The surface of the target covered by the binder is a patch of β-strand and loop: greasy in the middle, edged with acidic side chains, and running into a glycine-rich C-terminal tail. The target is the thiamine biosynthesis protein ThiS from Bacillaceae, and the binder is a nanobody. All structures and all changes in binding described here were computed; none was measured.

Target, ThiS: MKLKINGDVVQVPDALKSVKELLEHLKLNDQIIIAEVNEEIIQNEKQNNTQIKENDKIELVRFVGGG
Starting nanobody: EVQLQASGGGLVQPGGSLRLSCAASGITVSTYAMSWYRQAPGKQREVVATITRSGNTIYQDSVEGRFTISRDMAKNTVYLQMNSLKPEDTAVYFCNANKYYRGFKDYWGQGTQVTVSS

A model of the two together, with the target as the first chain:
Amino acid sequence: MKLKINGDVVQVPDALKSVKELLEHLKLNDQIIIAEVNEEIIQNEKQNNTQIKENDKIELVRFVGGG
Amino acid sequence: EVQLQASGGGLVQPGGSLRLSCAASGITVSTYAMSWYRQAPGKQREVVATITRSGNTIYQDSVEGRFTISRDMAKNTVYLQMNSLKPEDTAVYFCNANKYYRGFKDYWGQGTQVTVSS
């Protein structure tokens, strides 16, 4: 499936179902990442339950350090 | 060349206000997540406020209701309005631009000192 990540079209496996699985695919699972899906901020505890689909607009924001 | 020029720091009494500015060149602020971080002596750098590309804002709990992040697209500048300042807000404040493109890219400004003291 195709996603729009930070304005860039990215091809990812169709088997990815959630924001958390997307972050694991991108090798970001050890970092503090805030995800925004279709302009809605996804709280960390909801990343595993937030579905992704074809043409979703995703923004990933990394926080450096403990915050 | 990307530059983030932070300014507006200073010495202020408890309860006072300051407005920090982060003037950007080499990037357009609306295409990045823009953040303010702070670092107090002997502490780790921490994020205090973020404005996402879509305009959503995220605040550290300790500053929510007191600080406001904003941006001016015409001036390519990000602001941090700091109200009801407390001694624990004393730190060097840094501007950050952050974007995921084949990994994360971060740009940092030099810090501006904020000191809240009687």
């Amino acid at each position: 499936m195709k996603l729009k990540i930070n304005g860039d079209v990215v091809q990812v496996p169709d088997a990815l179902k959630s924001v958390k699985e997307l972050l694991e695919h991108l090798k970001l699972n050890d970092q503090i990442i805030i995800a925004e899906v279709n302009e809605e901020i996804i709280q960390n505890e909801k990343q595993n339950n937030t579905q992704i689909k074809e043409n979703d607009k995703i923004e990933l924001v990394r926080f450096v350090g403990g915050g | 060349e990307v530059q983030l020029q932070a300014s507006g720091g200073g010495l202020v009494q408890p309860g006072g206000s300051l407005r920090l500015s982060c003037a950007a060149s080499g990037i357009t602020v609306s295409t990045y997540a823009m953040s303010w971080y702070r670092q107090a002596p002997g502490k780790q750098r921490e994020v205090v406020a973020t404005i996402t590309r879509s305009g959503n804002t995220i605040y550290q709990d300790s500053v929510e209701g007191r600080f406001t992040i904003s941006r001016d697209m015409a001036k390519n500048t990000v602001y941090l309005q700091m109200n009801s300042l407390k001694p624990e807000d004393t730190a060097v404040y840094f501007c950050n631009a952050n974007k995921y493109y084949r990994g994360f890219k971060d740009y940092w400004g030099q810090g501006t000192q904020v000191t809240v003291s009687s």

Residues are numbered sequentially along each chain. In the starting model, the nanobody's second loop (CDR2) lay along the target's acidic edge. There T52, S54 and N56 hydrogen-bonded to target E36, N56 also held the backbone of E39, and R53 reached the backbone of N6. I58 sat against the target's I34 and I41. From the third loop (CDR3), F104 filled the greasy centre formed by L28, I33, L60 and V61, Y100 covered L26, L28 and L60, and D106 formed a salt bridge with R62. Framework residues Y37, V47 and W108 covered F63 and V64 near the tail.

The first mutant changed one CDR3 residue, Y101S. Binding with Y101S was predicted to hold, at about the level of the starting design. The binder's Y101 had rested its ring against target D8; S101 hydrogen-bonded to D8 instead. The new polar contact probably made up for the lost ring contact. The mutation was not carried forward.

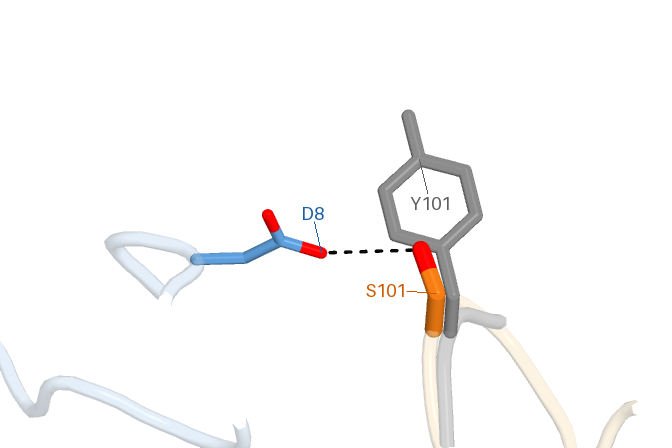
Close-up of Y101S at target D8, with the old side chain in gray, the new one in orange and the target residue in blue. Only one of the repeated predictions is pictured each time, with dashes for its possible hydrogen bonds; the discussion ignores those that don't recur across predictions.

The next mutant, again built on the starting design, was T52Y + Y100S. What was modeled in this case appeared to enhance binding to the target. In CDR2, T52 had only its hydrogen bond to target E36, whereas Y52 bonded to the backbone of I34 and lay over E36, I41, E59 and V61. In CDR3, S100 gave up the contacts of Y100 with L26, L28 and L60, keeping only a glancing one with R62. The broad ring at 52 may have outweighed that loss, but the two mutations were not separated. Both were carried forward.

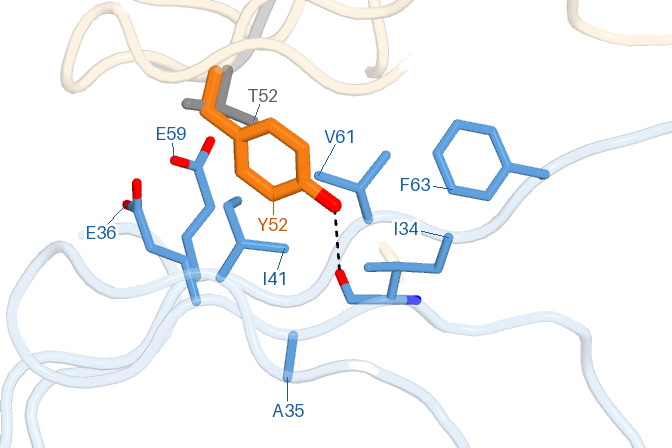
Close-up of T52Y beside target residues I34, A35, E36, I41, E59, V61 and F63.

The mutant Y52L + S54Y altered two CDR2 positions. When the pair was introduced, the complex with the target was predicted to be weaker. L52 still covered target E36, I41 and V61, but lost the hydrogen bond to the backbone of I34 and the contact with E59. Y54 touched E39, K57 and E59, but no longer hydrogen-bonded to E36 as S54 had. Leucine cannot hydrogen-bond through its side chain, which may be part of the cost; the share of each mutation is unknown. The running best was kept.

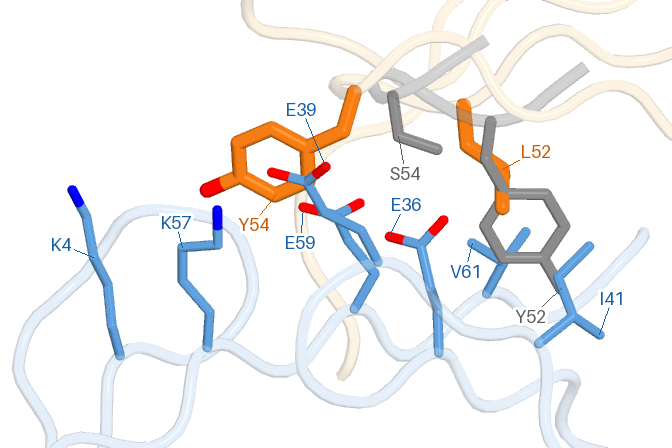
Close-up of Y52L + S54Y with target residues K4, E36, E39, I41, K57, E59 and V61.

Three positions changed together in T28S + N98Q + S100R. Summary for this mutant: a predicted improvement. The binder's residue 28, in CDR1, had no steady target contact before or after. Q98 kept the hydrogen bond of N98 to the backbone of target R62 and its contact with V61, and added one with the R62 side chain, plausibly because glutamine is longer. R100 only grazed N6. Nearby, K99 gained a backbone hydrogen bond to N6 and V47 met G67. The gain belongs to the trio, and all three were carried forward.

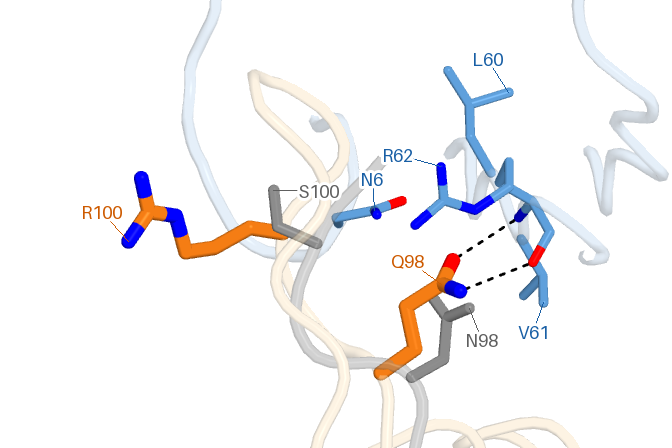
Close-up of N98Q + S100R with target residues N6, L60, V61 and R62.

The CDR2 mutation I58L was then tried alone. Against the running best, it was predicted to leave a poorer binder. I58 had nestled among target I34, I41 and F63; L58 kept only I34. The two side chains are equally greasy and equal in size, so the difference probably lay in shape, with the branch of isoleucine closer to the backbone. Isoleucine stayed.

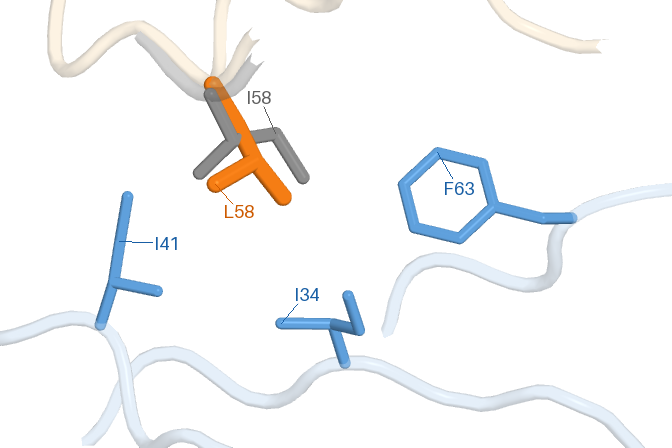
Close-up of I58L against target residues I34, I41 and F63.

Two CDR3 positions changed in Y101F + D106Y. Given this pair, the model would expect binding that was diminished. F101 kept the contacts of Y101 with target I5, N6, L26 and L60 and added V10. At 106, the salt bridge between the binder's D106 and target R62 gave way to a hydrogen bond from Y106, which also lay against R62 and V64. Loss of the paired charges is a likely contributor, though the mutations were not tested apart. Neither was kept.

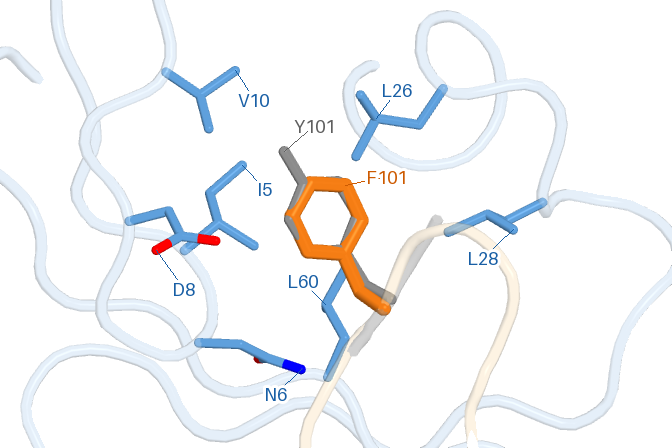
Close-up of Y101F with target residues I5, N6, D8, V10, L26, L28 and L60.

The mutant N56D + R100T paired a CDR2 mutation with a CDR3 one. Binding with N56D + R100T was predicted to worsen greatly. N56 had hydrogen-bonded to target E36 and to the backbone of E39; D56 lost both bonds and placed a negative charge close to that of E36. T100, like R100 before it, only brushed N6. Repulsion between the two acids is a reasonable suspect, but the mutations arrived together. The running best was unchanged.

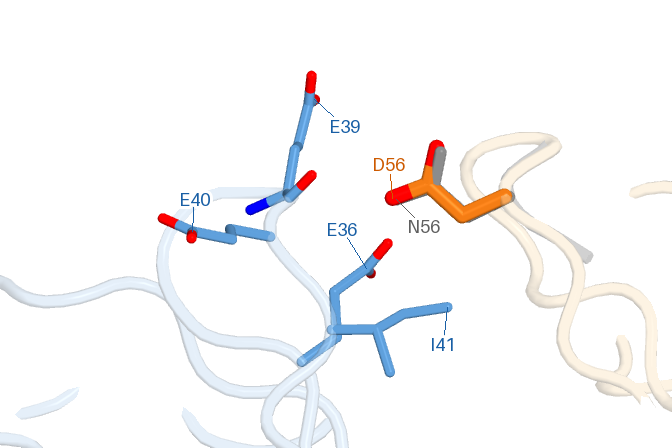
Close-up of N56D with target residues E36, E39, E40 and I41.

Next came S35I + S54R. What was modeled in this case appeared to impair binding to the target severely. S35, in CDR1, had made only marginal contact with target F63, while S54 hydrogen-bonded to E36 and touched E39. The mutant complex could not be placed with confidence, so there are no new contacts to compare. Arginine might have been expected to suit the acidic edge by charge, and the contacts do not explain why the pair failed. Both mutations were dropped.

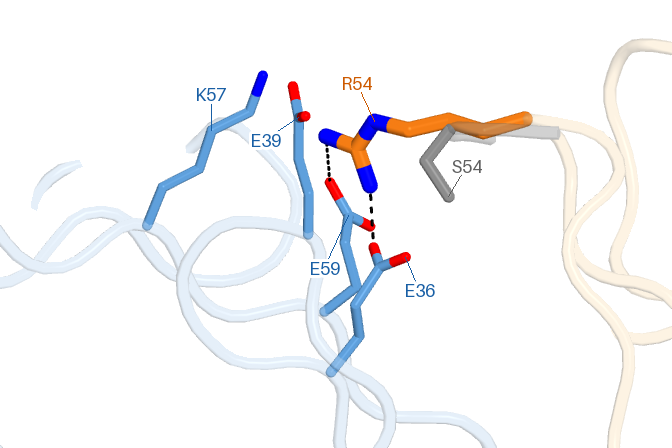
Close-up of S54R near target residues E36, E39, K57 and E59.

The mutant S54F + F104L again touched CDR2 and CDR3. When the pair was introduced, the complex with the target was predicted to be far weaker. In the running best, S54 bonded to target E36, and the ring of F104 lay against L28, I33 and R62. Again the model gave no trustworthy placement. Phenylalanine at 54 cannot hydrogen-bond through its side chain, and leucine at 104 is smaller than the ring it replaced; either could have contributed. The running best remained.

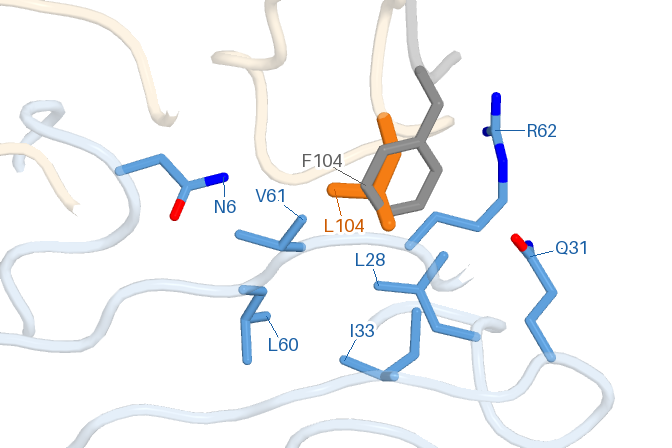
Close-up of F104L with target residues N6, L28, Q31, I33, L60, V61 and R62.

Two further CDR3 residues changed in R102G + K105I. Summary for this mutant: a predicted improvement. R102 had only skimmed target L26 and K105 had touched nothing steadily; neither replacement made a steady contact. The changes appeared elsewhere in the loop: R100 now lay against N6, and F104 regained L60 and V61, while Y101 left I5 and N6 and K99 lost its backbone bond to N6. The benefit may have come through the loop's arrangement, since the mutated residues do not account for it directly. Both were carried forward.

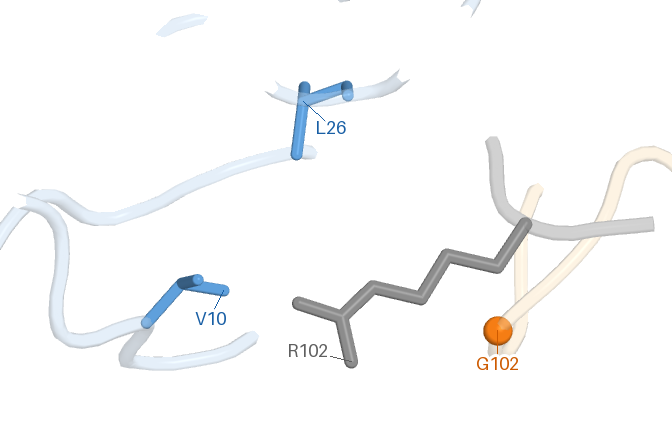
Close-up of R102G near target residues V10 and L26.

At CDR2, Y52E was tried alone. Against the running best, it was predicted to leave a far poorer binder. Y52 had bonded to the backbone of target I34 and covered E36, I41 and V61. With E52 no reliable arrangement of the complex emerged. A negative charge is a poor substitute for an aromatic ring beside an acid and two greasy residues, which probably explains the loss. Tyrosine was retained.

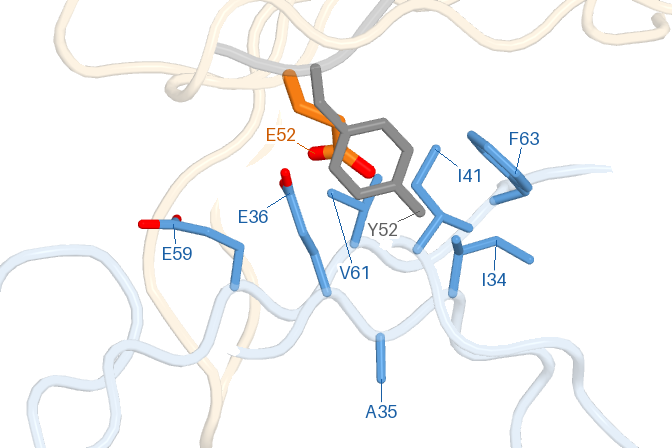
Close-up of Y52E with target residues I34, A35, E36, I41, E59, V61 and F63.

N56G, also in CDR2, was another single mutation. Given N56G, the model would expect binding that was greatly diminished. Glycine has no side chain with which to replace the hydrogen bonds of N56 to target E36 and the backbone of E39, and G56 only skirted E36 and I41. The neighbouring I58 also lost F63. The missing bonds are the likely cause. Asparagine stayed.

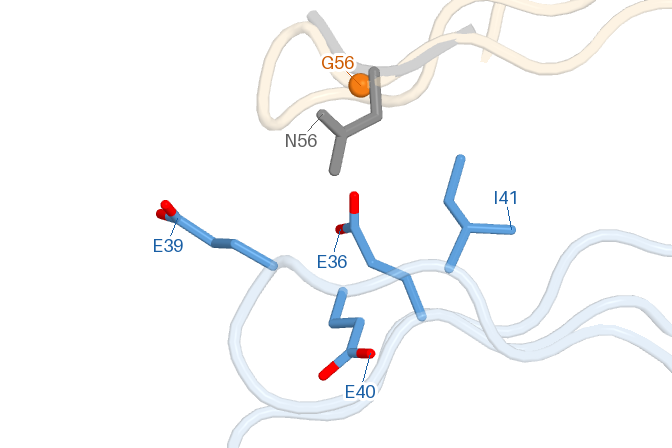
Close-up of N56G with target residues E36, E39, E40 and I41.

Y101S was then revisited in the running best, whose CDR3 now differed from the starting one. Binding with Y101S was predicted to improve. Y101 had come to make only slight contact with target D8; S101 hydrogen-bonded to it, and R100 gained L60. Here the serine had little ring contact to replace, which may be why the same mutation did more than before. It was carried forward.

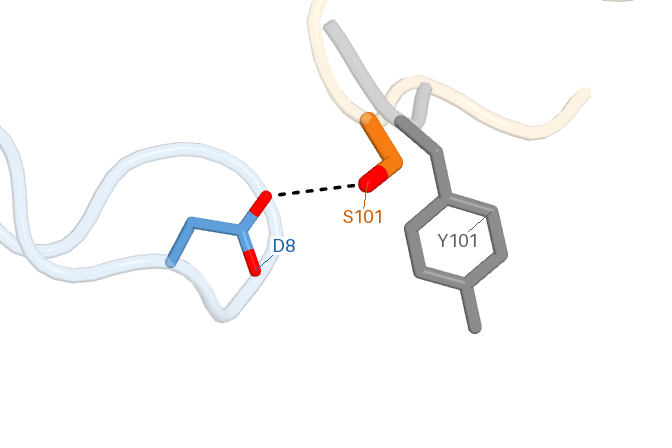
Close-up of Y101S at target D8 in the later running best.

Y52T + Q98N + R100Y changed one CDR2 and two CDR3 positions. What was modeled in this case appeared to impair binding to the target severely. T52 hydrogen-bonded to target E36 but lost the broad coverage of Y52. N98 kept both of Q98's contacts with R62. Y100 exchanged N6 for I5, L26 and L28 while keeping L60. The smaller residue at 52 is a plausible weakness, but the blame cannot be divided. None was kept.

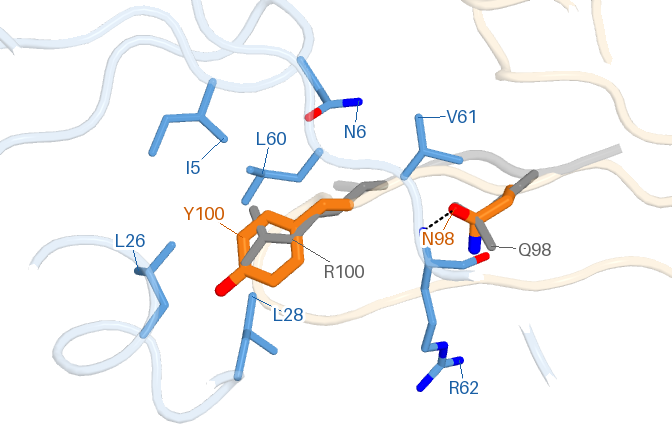
Close-up of R100Y + Q98N with target residues I5, N6, L26, L28, L60, V61 and R62.

The mutant K99R + R100Y + D106F lay wholly in CDR3. When it was introduced, the complex with the target was predicted to be far weaker. R99 merely grazed target N6, and Y100 again covered I5, L26, L28 and L60. F106 rested on R62 but could not form the salt bridge of D106. That lost charge pair may have mattered, though three changes came at once. All were discarded.

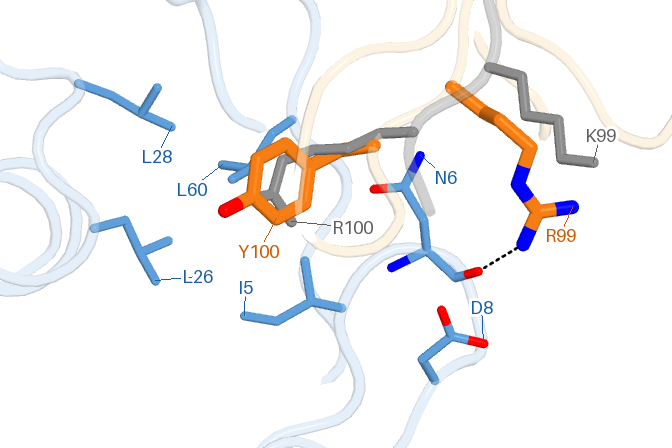
Close-up of R100Y + K99R with target residues I5, N6, D8, L26, L28 and L60.

R100Y was also tested by itself. Summary for R100Y: a predicted setback. R100 had lain against target N6 and L60; Y100 kept both and added I5 and L28. By contacts alone this should not have been worse, so they do not explain the result. Arginine stayed at 100.

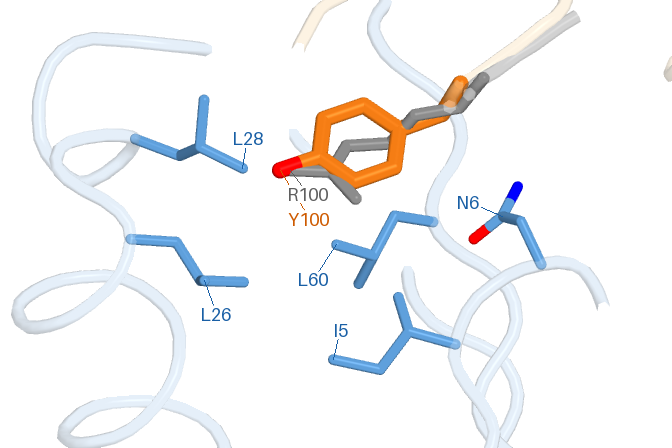
Close-up of R100Y with target residues I5, N6, L26, L28 and L60.

The overall best was therefore the mutant that took up Y101S on its second trial. Relative to the starting design it carried T28S, T52Y, N98Q, Y100R, Y101S, R102G and K105I, and it was predicted to bind far better. Its modeled interface was confident, and included a salt bridge from the binder's R53 to target E59 and hydrogen bonds from Q44 to the backbone of G66 and G67.

Overall best nanobody: EVQLQASGGGLVQPGGSLRLSCAASGISVSTYAMSWYRQAPGKQREVVATIYRSGNTIYQDSVEGRFTISRDMAKNTVYLQMNSLKPEDTAVYFCNAQKRSGGFIDYWGQGTQVTVSS

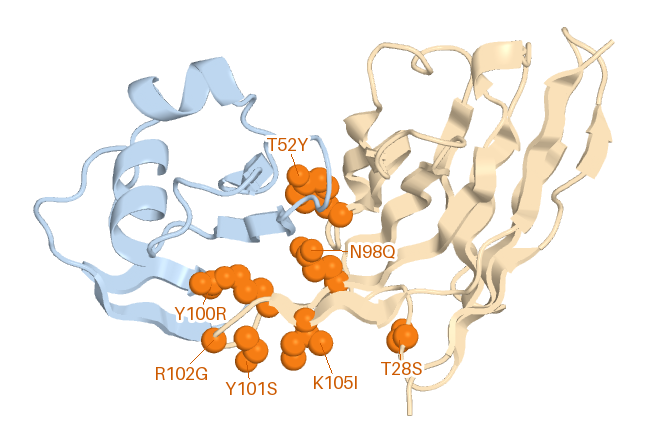
The whole complex, with the target in pale blue, the binder in pale orange and the side chains that differ from the start as orange spheres.

What the predictions favor for this target is a CDR2 that meets the acidic edge with neutral, hydrogen-bonding side chains. Position 52 called for a broad aromatic that can also bond to the backbone of I34: glutamate alone was far worse, and leucine and threonine lost in company. Position 56 called for asparagine, since glycine alone failed badly and aspartate failed alongside another change. Isoleucine suited 58 better than leucine. Serine at 54 is the cautious choice, because tyrosine, arginine and phenylalanine all lost there, though never alone.

In CDR3, the predictions favor keeping F104 in the greasy centre and D106 opposite R62, although their replacements were tested only in combinations. Position 98 needs a side-chain amide that reaches the backbone of R62; glutamine was in the best design, but its advantage over asparagine was never isolated. Arginine was preferred to tyrosine at 100, for reasons the contacts leave open. Serine at 101 suited D8, with a benefit that depended on the surrounding loop. Glycine at 102 and isoleucine at 105 helped as a pair, without steady contacts of their own. Above all, the predictions advise against adding negative charge near E36, and against judging a mutation by its number of contacts alone.